The target is an XRE family transcriptional regulator from Actinomycetes.

Target sequence: MSALPADDRRGRPDRTGRPERRAGAAPREPRWRDLVGEEFRAARRRQGGTLRDVARRANLSTQYLSEIERGRKEPSSEIIAAVAEALGLTLLDLTTGVADRLRGSAAPQRSAFRLAA

Starting minibinder sequence: SDEEEFDRLYARFENALQNIKNFLKAIQEAGDDGDDDERRRRFRILDELWRTLQDRWDELQAFVRRARRQ

The predicted pose of the binder on its target:
Amino acid sequence: MSALPADDRRGRPDRTGRPERRAGAAPREPRWRDLVGEEFRAARRRQGGTLRDVARRANLSTQYLSEIERGRKEPSSEIIAAVAEALGLTLLDLTTGVADRLRGSAAPQRSAFRLAA
Amino acid sequence: SDEEEFDRLYARFENALQNIKNFLKAIQEAGDDGDDDERRRRFRILDELWRTLQDRWDELQAFVRRARRQ
């Protein structure tokens, strides 16, 4: 009931403010924090867990956990460890999973240089 | 050559990754509990190791982008 309605007309959506670089597709190769977030989301979903419950166990806000899962934040190692613990993941498992995804991203790049040589 | 430079940068990425894994295995085997200063020091080291991993990955990707523009 006390939530702000849409009556606040501040912040016009068309204030020329569309960032020119916000294409729908990700223009960069995935970073390790993107892949950490994906691993967290996958683990949470396998357990049938909600953002709210996992965030509570990790002592984080639901918003902050959501941003971690989407790769929008660079959480400290301590925060990453807290989330991993809340999900029953070891840091070694997490690191291994992220590393394997980065290796998979690099393999086509390496092949391209061999063919161009 | 571009292939040799790629392999060099990739090896630096793999080295950074192995350092993380070795550190995590070492602290798991040590089994330290209850020392807050040691715990904080371990997280600071881990922060730096992961930052190094990201830096090596970024260097590799920057090279790939430069090489593709030729």

Every structure, gain, loss and neutral effect described here is computed rather than measured.

## Step 1: Across both helices

Suppose we introduce D7W+K25Y+D47S+V64H into the binder: what happens to binding? Predicted binding falls sharply, so the starting sequence remains our working design.

The variant cannot be placed reliably on the target, leaving only the old contacts to guide us. Binder D7 formed a salt bridge with target R110, and D47 hydrogen-bonded to the backbone and side chain of target S77. Binder K25 lay against target L92, and V64 against target Q109 and F113. Disturbing any of these could be responsible.

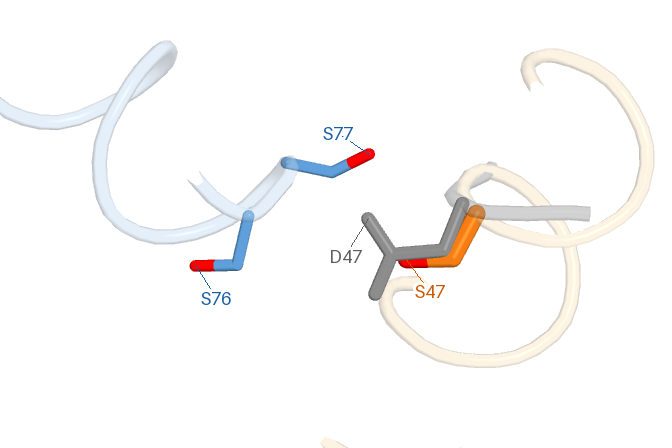
D47S laid onto the earlier pose, with the old side chain in gray, the new one in orange and target S76 and S77 in blue. Here and below, any dashes link polar atoms that lie close in one sampled model; the text goes by what most predictions agree on, which may be fewer bonds.

## Step 2: A longer acid

Say we make D7E alone: gain, loss or no real change? A predicted gain, and it enters the working design.

On the binder's first helix, aspartate paired with target R110. Glutamate keeps the charge, adds a methylene group and pairs with both R110 and R114. That extra reach probably explains the benefit.

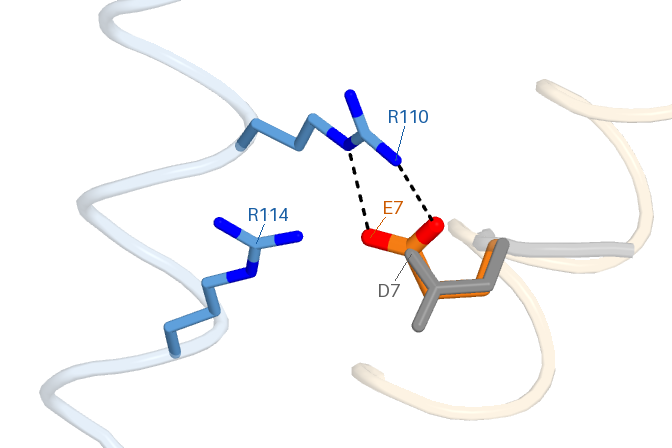
D7E beside target R110 and R114.

## Step 3: Two rings and two polar groups

If we swap in F13M+E14L+Q61E+F63L, does the binder hold on any differently? Yes, its modelled hold is far weaker, and we keep none of these substitutions.

Binder M13 and L63 still meet target L102 and F113, as the phenylalanines did. But E14L gives up a salt bridge to target R103, while Q61E loses a hydrogen bond to target Q109 and puts a negative charge beside target E29. The polar changes are plausible culprits, though neither is tested alone.

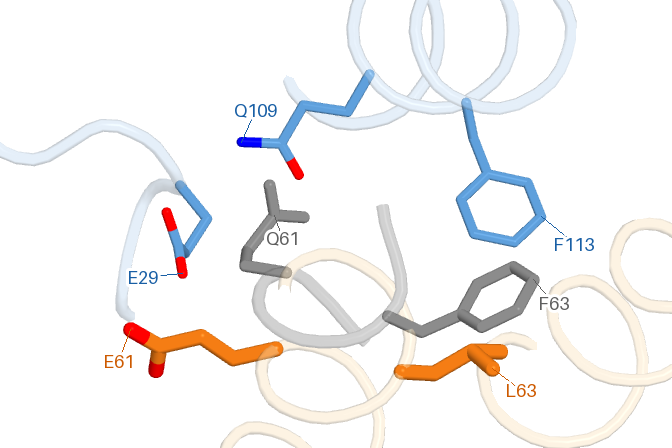
Q61E+F63L with target E29, Q109 and F113.

## Step 4: A larger ring at position 6

Should we expect F6W to boost binding? No, expect about the same, so the working design keeps F6.

Phenylalanine already rests against target Q109, R110 and F113. Tryptophan also reaches target A106 and, having a ring NH, can hydrogen-bond to Q109. Added contacts do not automatically make a better design.

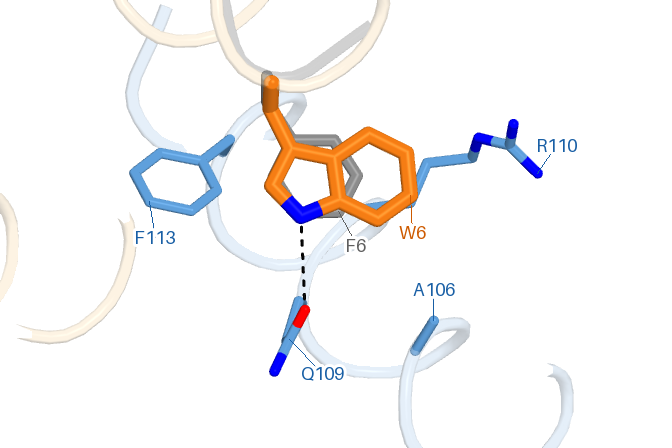
F6W among target A106, Q109, R110 and F113.

## Step 5: Length, branching and charge

Does E14D+L24I+R39H+A67Y weaken or strengthen the grip? Neither: the predicted grip is essentially unchanged, and the working design stands.

Binder D14 keeps the salt bridge to target R103, and Y67, like alanine, touches target F113. L24I extends its packing from target L91 to L92 and T95, whereas R39H loses a salt bridge to target E78. These effects may cancel, or each may be small.

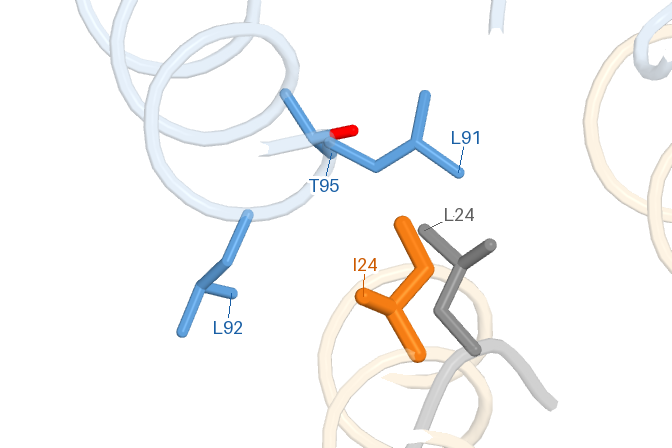
L24I against target L91, L92 and T95.

## Step 6: Charges and ring sizes

What is your best estimate: does E3A+F6W+K21L+W50F strengthen, weaken or preserve binding? It strengthens it, by the computed estimate, and all four substitutions carry forward.

Binder K21 touched target L92 but sat near positively charged target R103; leucine removes that likely repulsion and meets target T95. E3A trades target R114 and A117 for F113. On the second helix, W50F keeps target W32 and adds S77. Binder W6 repeats its contacts from step 4, where it was neutral alone, so the gain presumably needs at least one of its companions.

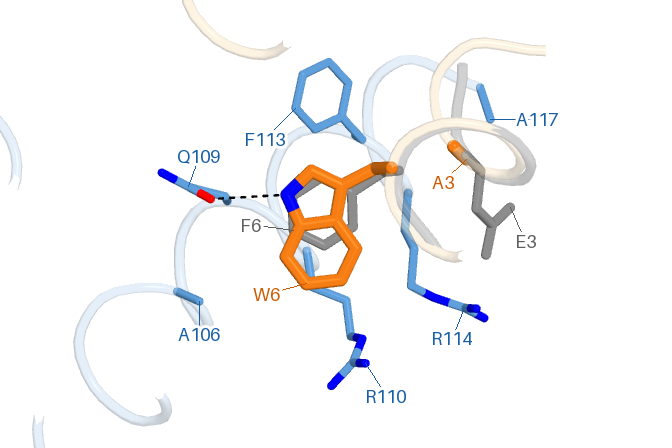
E3A+F6W with target A106, Q109, R110, F113, R114 and A117.

## Step 7: Smaller side chains

What happens to binding if we introduce E29A+F43T+L53V+Q54S? Predicted binding increases, and this becomes the working design.

Binder position 29 has no stable target contact before or after. F43T surrenders most of its packing around target S77, E78 and A81. Binder positions 53 and 54 stay against target W32, and the new serine hydrogen-bonds to target E74. Meanwhile binder F50 gains target I80 and T95, and W57 gains target R31. Smaller neighbors may let these rings settle in, but no single substitution can take the credit.

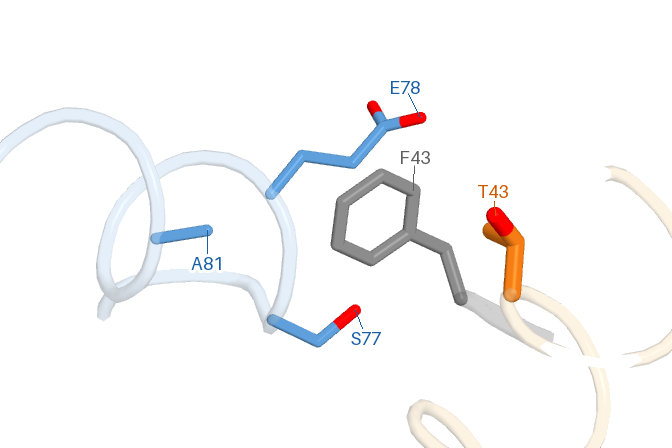
F43T near target S77, E78 and A81.

## Step 8: Tyrosine at position 61

Say we engineer Q61Y into the binder: gain, loss or no real change? A predicted loss, so Q61 stays.

Glutamine touches target E29 and hydrogen-bonds to target Q109. Tyrosine keeps the first contact, adds target P30 and bonds to target S105 instead. Nearby, binder D58 loses its packing against target R31, and binder R65 its bond to the backbone of target E29. The ring may disturb how this helix lies along the target's loop.

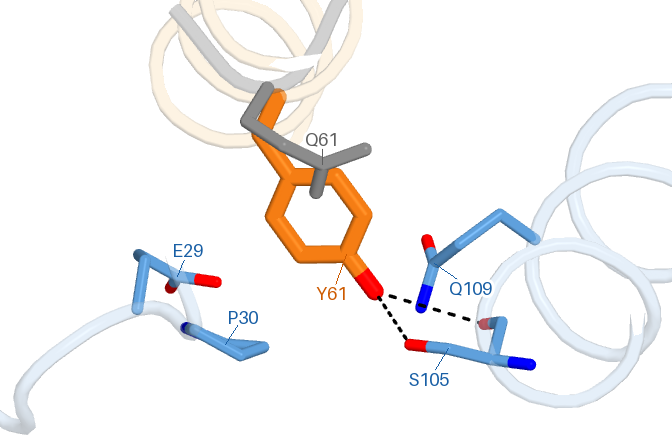
Q61Y with target E29, P30, S105 and Q109.

## Step 9: Two leucines, a valine and an acid

With E7D+L17A+L24E+V64T swapped in, is the hold any different? Yes, it is predicted to be much weaker, and the variant is set aside.

No dependable bound structure emerges. E7D reverses the gain of step 2, and L17A shortens a side chain that reached target A99 and R103. L24E brings a charge to the largely nonpolar target patch of L91, L92 and T95, where burying it should be costly. V64T adds a hydroxyl near target E29, Q109 and F113. Their shares of the loss are unknown.

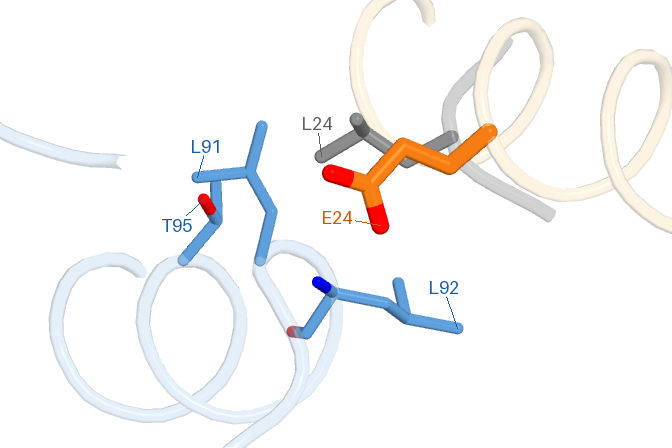
L24E laid onto the earlier pose beside target L91, L92 and T95.

## Step 10: A hydroxyl and a charge reversal

Is a boost likely from F13L+Q18G+F50Y+R68E? No, expect little change; the working design stays as it is.

F13L preserves contact with target L102, and Q18G loses only a glancing touch on target R103. F50Y retains its packing and adds a hydrogen bond to target T95. R68E loses a salt bridge to target E29, but also the likely repulsion from target R28. Together these exchanges appear tolerated.

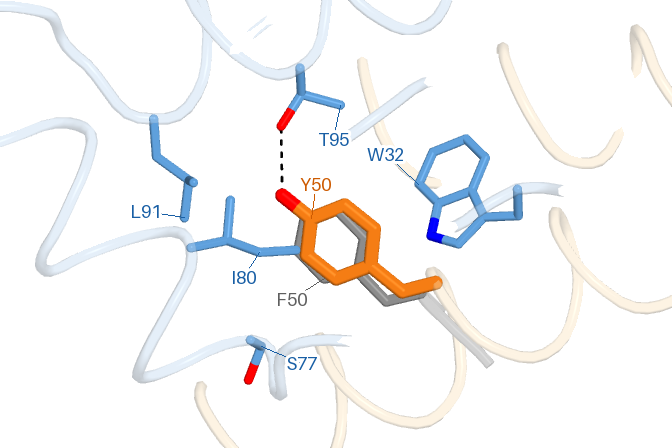
F50Y among target W32, S77, I80, L91 and T95.

## Step 11: Several glutamates

Would you say L17E+Q61E+A67E+R68I weakens or strengthens the grip? It weakens it greatly in the prediction, and nothing carries forward.

The bound arrangement is too uncertain to read. Going by the old contacts, L17E and A67E put charges where the binder packed against target A99 and F113. Q61E again places an acid by target E29, just as R68I removes that residue's salt-bridge partner. Buried charge and repulsion are both reasonable suspects.

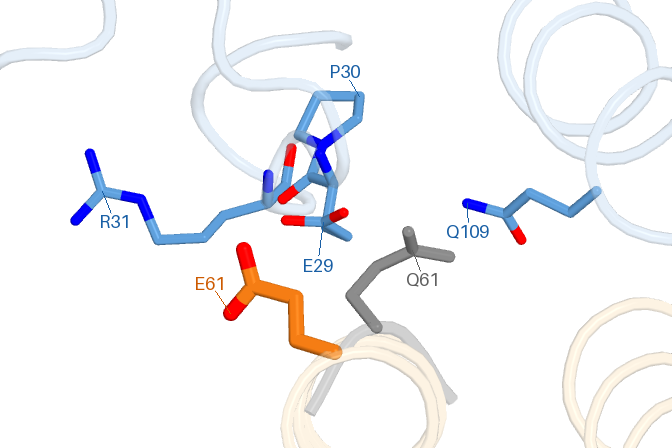
Q61E laid onto the earlier pose near target E29, P30, R31 and Q109.

## Step 12: Tryptophan at position 10

By your estimate, does Y10W strengthen, weaken or preserve binding? It preserves it, by the computed estimate, and we retain Y10.

Tyrosine lies against target A106 and R110; tryptophan lies against R103 and A106. Either ring seems able to cover this stretch of target helix.

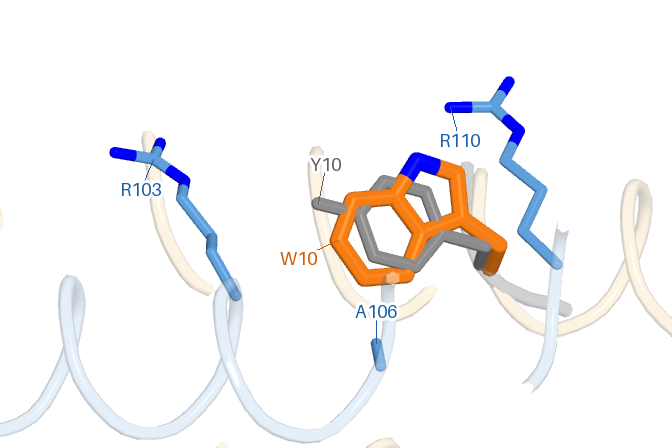
Y10W alongside target R103, A106 and R110.

## Step 13: Changing volumes

Now we introduce A3V+E14D+L24A+F50S: what happens? Predicted binding decreases, leaving the working design unchanged.

A3V adds target R114 to its contact with F113, and E14D still pairs with target R103. However, L24A loses target L91 and T95, keeping only L92, while F50S loses target S77, I80 and T95, keeping only W32. Thinner hydrophobic packing is the likeliest explanation, even though binder I20 picks up target W32 and T95.

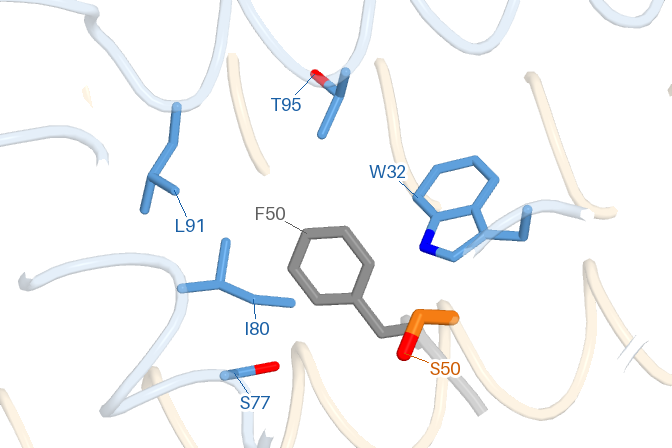
F50S with target W32, S77, I80, L91 and T95.

## Step 14: Phenylalanine and proline

Say we build L17F+Q18N+V64P+R65A: gain, loss or no real change? A large predicted loss, and we discard it.

The binder shifts on the target. L17F keeps target A99 but trades R103 for W32, T95 and V98, and Q18N no longer grazes target R103. V64P loses target E29, Q109 and F113, while R65A loses its bond to the backbone of target E29. Proline lacks the backbone NH that helices rely on, so it may distort the second helix, though it is not tested separately.

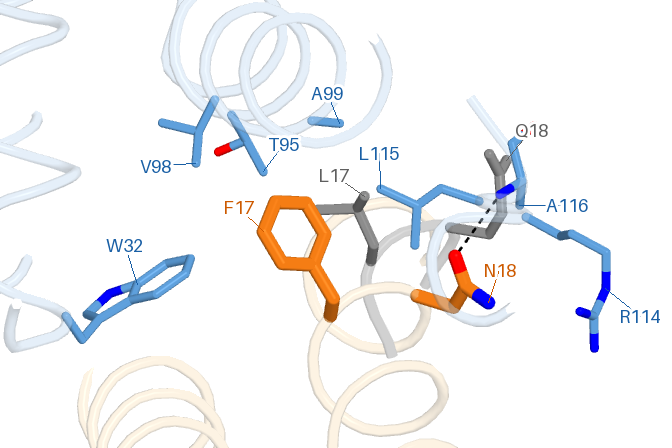
L17F+Q18N with target residues including W32, T95, V98 and A99.

## Step 15: More aromatic surface

If we swap in Y10W+S54W+L60Y+R68N, does the hold change? Yes, it is modelled as far weaker, so the working design stands.

Y10W adds target R103 and was neutral alone. S54W exchanges the hydrogen bond to target E74 for packing along target R31, W32 and R33, and R68N loses the salt bridge to target E29. Binder L60 only brushed target Q109; tyrosine bonds to it and touches target A106, the very interactions binder W6 now loses. This suggests that bulky neighbors compete for space.

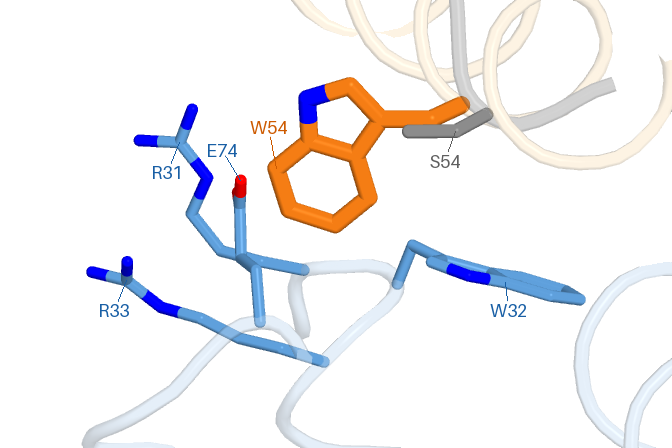
S54W near target R31, W32, R33 and E74.

## Step 16: Neutral residues for acids

Should we expect D2Q+E7I+D47N+L60Y to boost binding? No, expect a steep decline; none of it is kept.

D2Q leaves target F113, and E7I touches that ring instead of forming salt bridges to target R110 and R114. D47N still hydrogen-bonds to target S77 and adds E78. Binder Y60 engages target A106, and again W6 loses its interactions with target A106 and Q109. Lost charge pairing and crowding may both contribute.

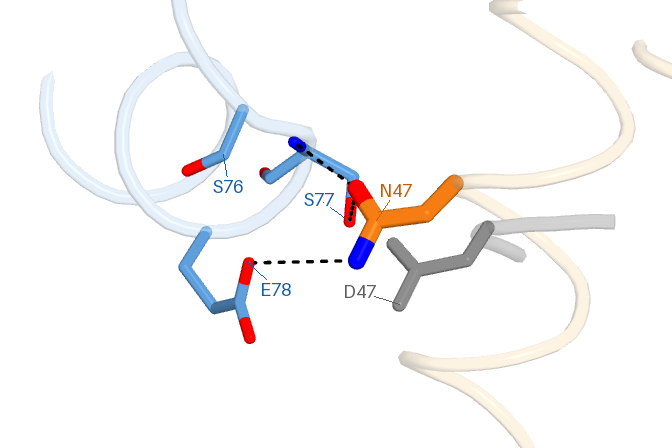
D47N beside target S76, S77 and E78.

## Step 17: Valine at position 54

Does S54V weaken or strengthen the grip? Neither: the predicted grip is about the same, and S54 remains.

Valine keeps the contact with target W32 but has no hydroxyl for target E74. That hydrogen bond therefore seems dispensable, which cautions against crediting it for the gain in step 7.

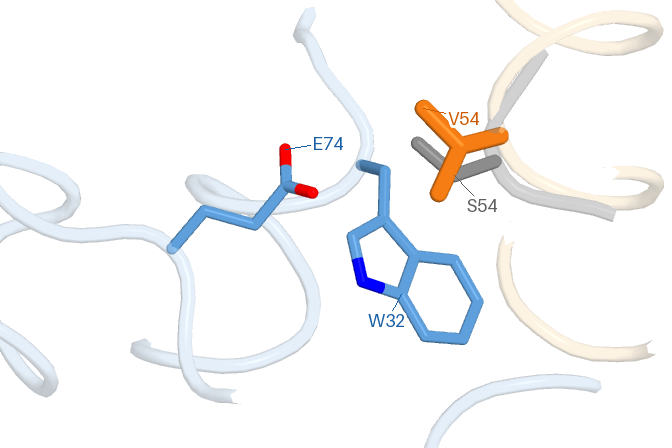
S54V with target W32 and E74.

## What this target wants

The best design overall is the one from step 7, predicted to bind far better than the start. It carries E3A+F6W+D7E+K21L+E29A+F43T+W50F+L53V+Q54S.

Final sequence: SDAEEWERLYARFENALQNILNFLKAIQAAGDDGDDDERRRRTRILDELFRTVSDRWDELQAFVRRARRQ

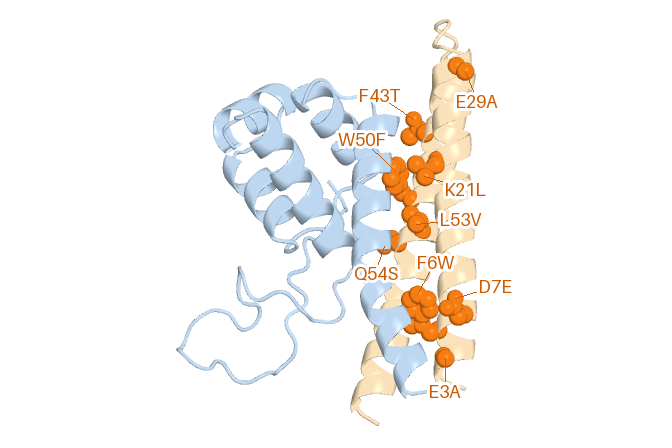
The final complex, with the target in pale blue, the binder in pale orange and side chains that differ from the start as orange spheres.

Along the binder's first helix, the predictions favor aromatic rings at positions 6 and 10, facing the target from A106 to F113, and hydrophobic side chains at 13, 17, 21 and 24, covering target L102, A99, T95, L92 and L91. Acids suit the flanking target arginines. Glutamate at binder position 7, reaching target R110 and R114, is the only substitution that gives a predicted gain alone; at position 14, either acid pairs with target R103.

On the second helix, they favor phenylalanine or tyrosine at binder position 50 and compact residues at 53 and 54, all against target W32, with glutamine at 61 bonding to target Q109. Binder D47 bonds to target S77, and nonpolar residues at 63, 64 and 67 meet target F113. Binder W57 packs broadly between target W32 and L102, though no step tests it.

The predictions disfavor tyrosine at binder position 61. Less certainly, because the substitutions come in groups, they argue against charges on the nonpolar patches, an acid at 61, shrinking 24 and 50 together, proline at 64, and a bulky residue at 60 that competes with the binder's own W6.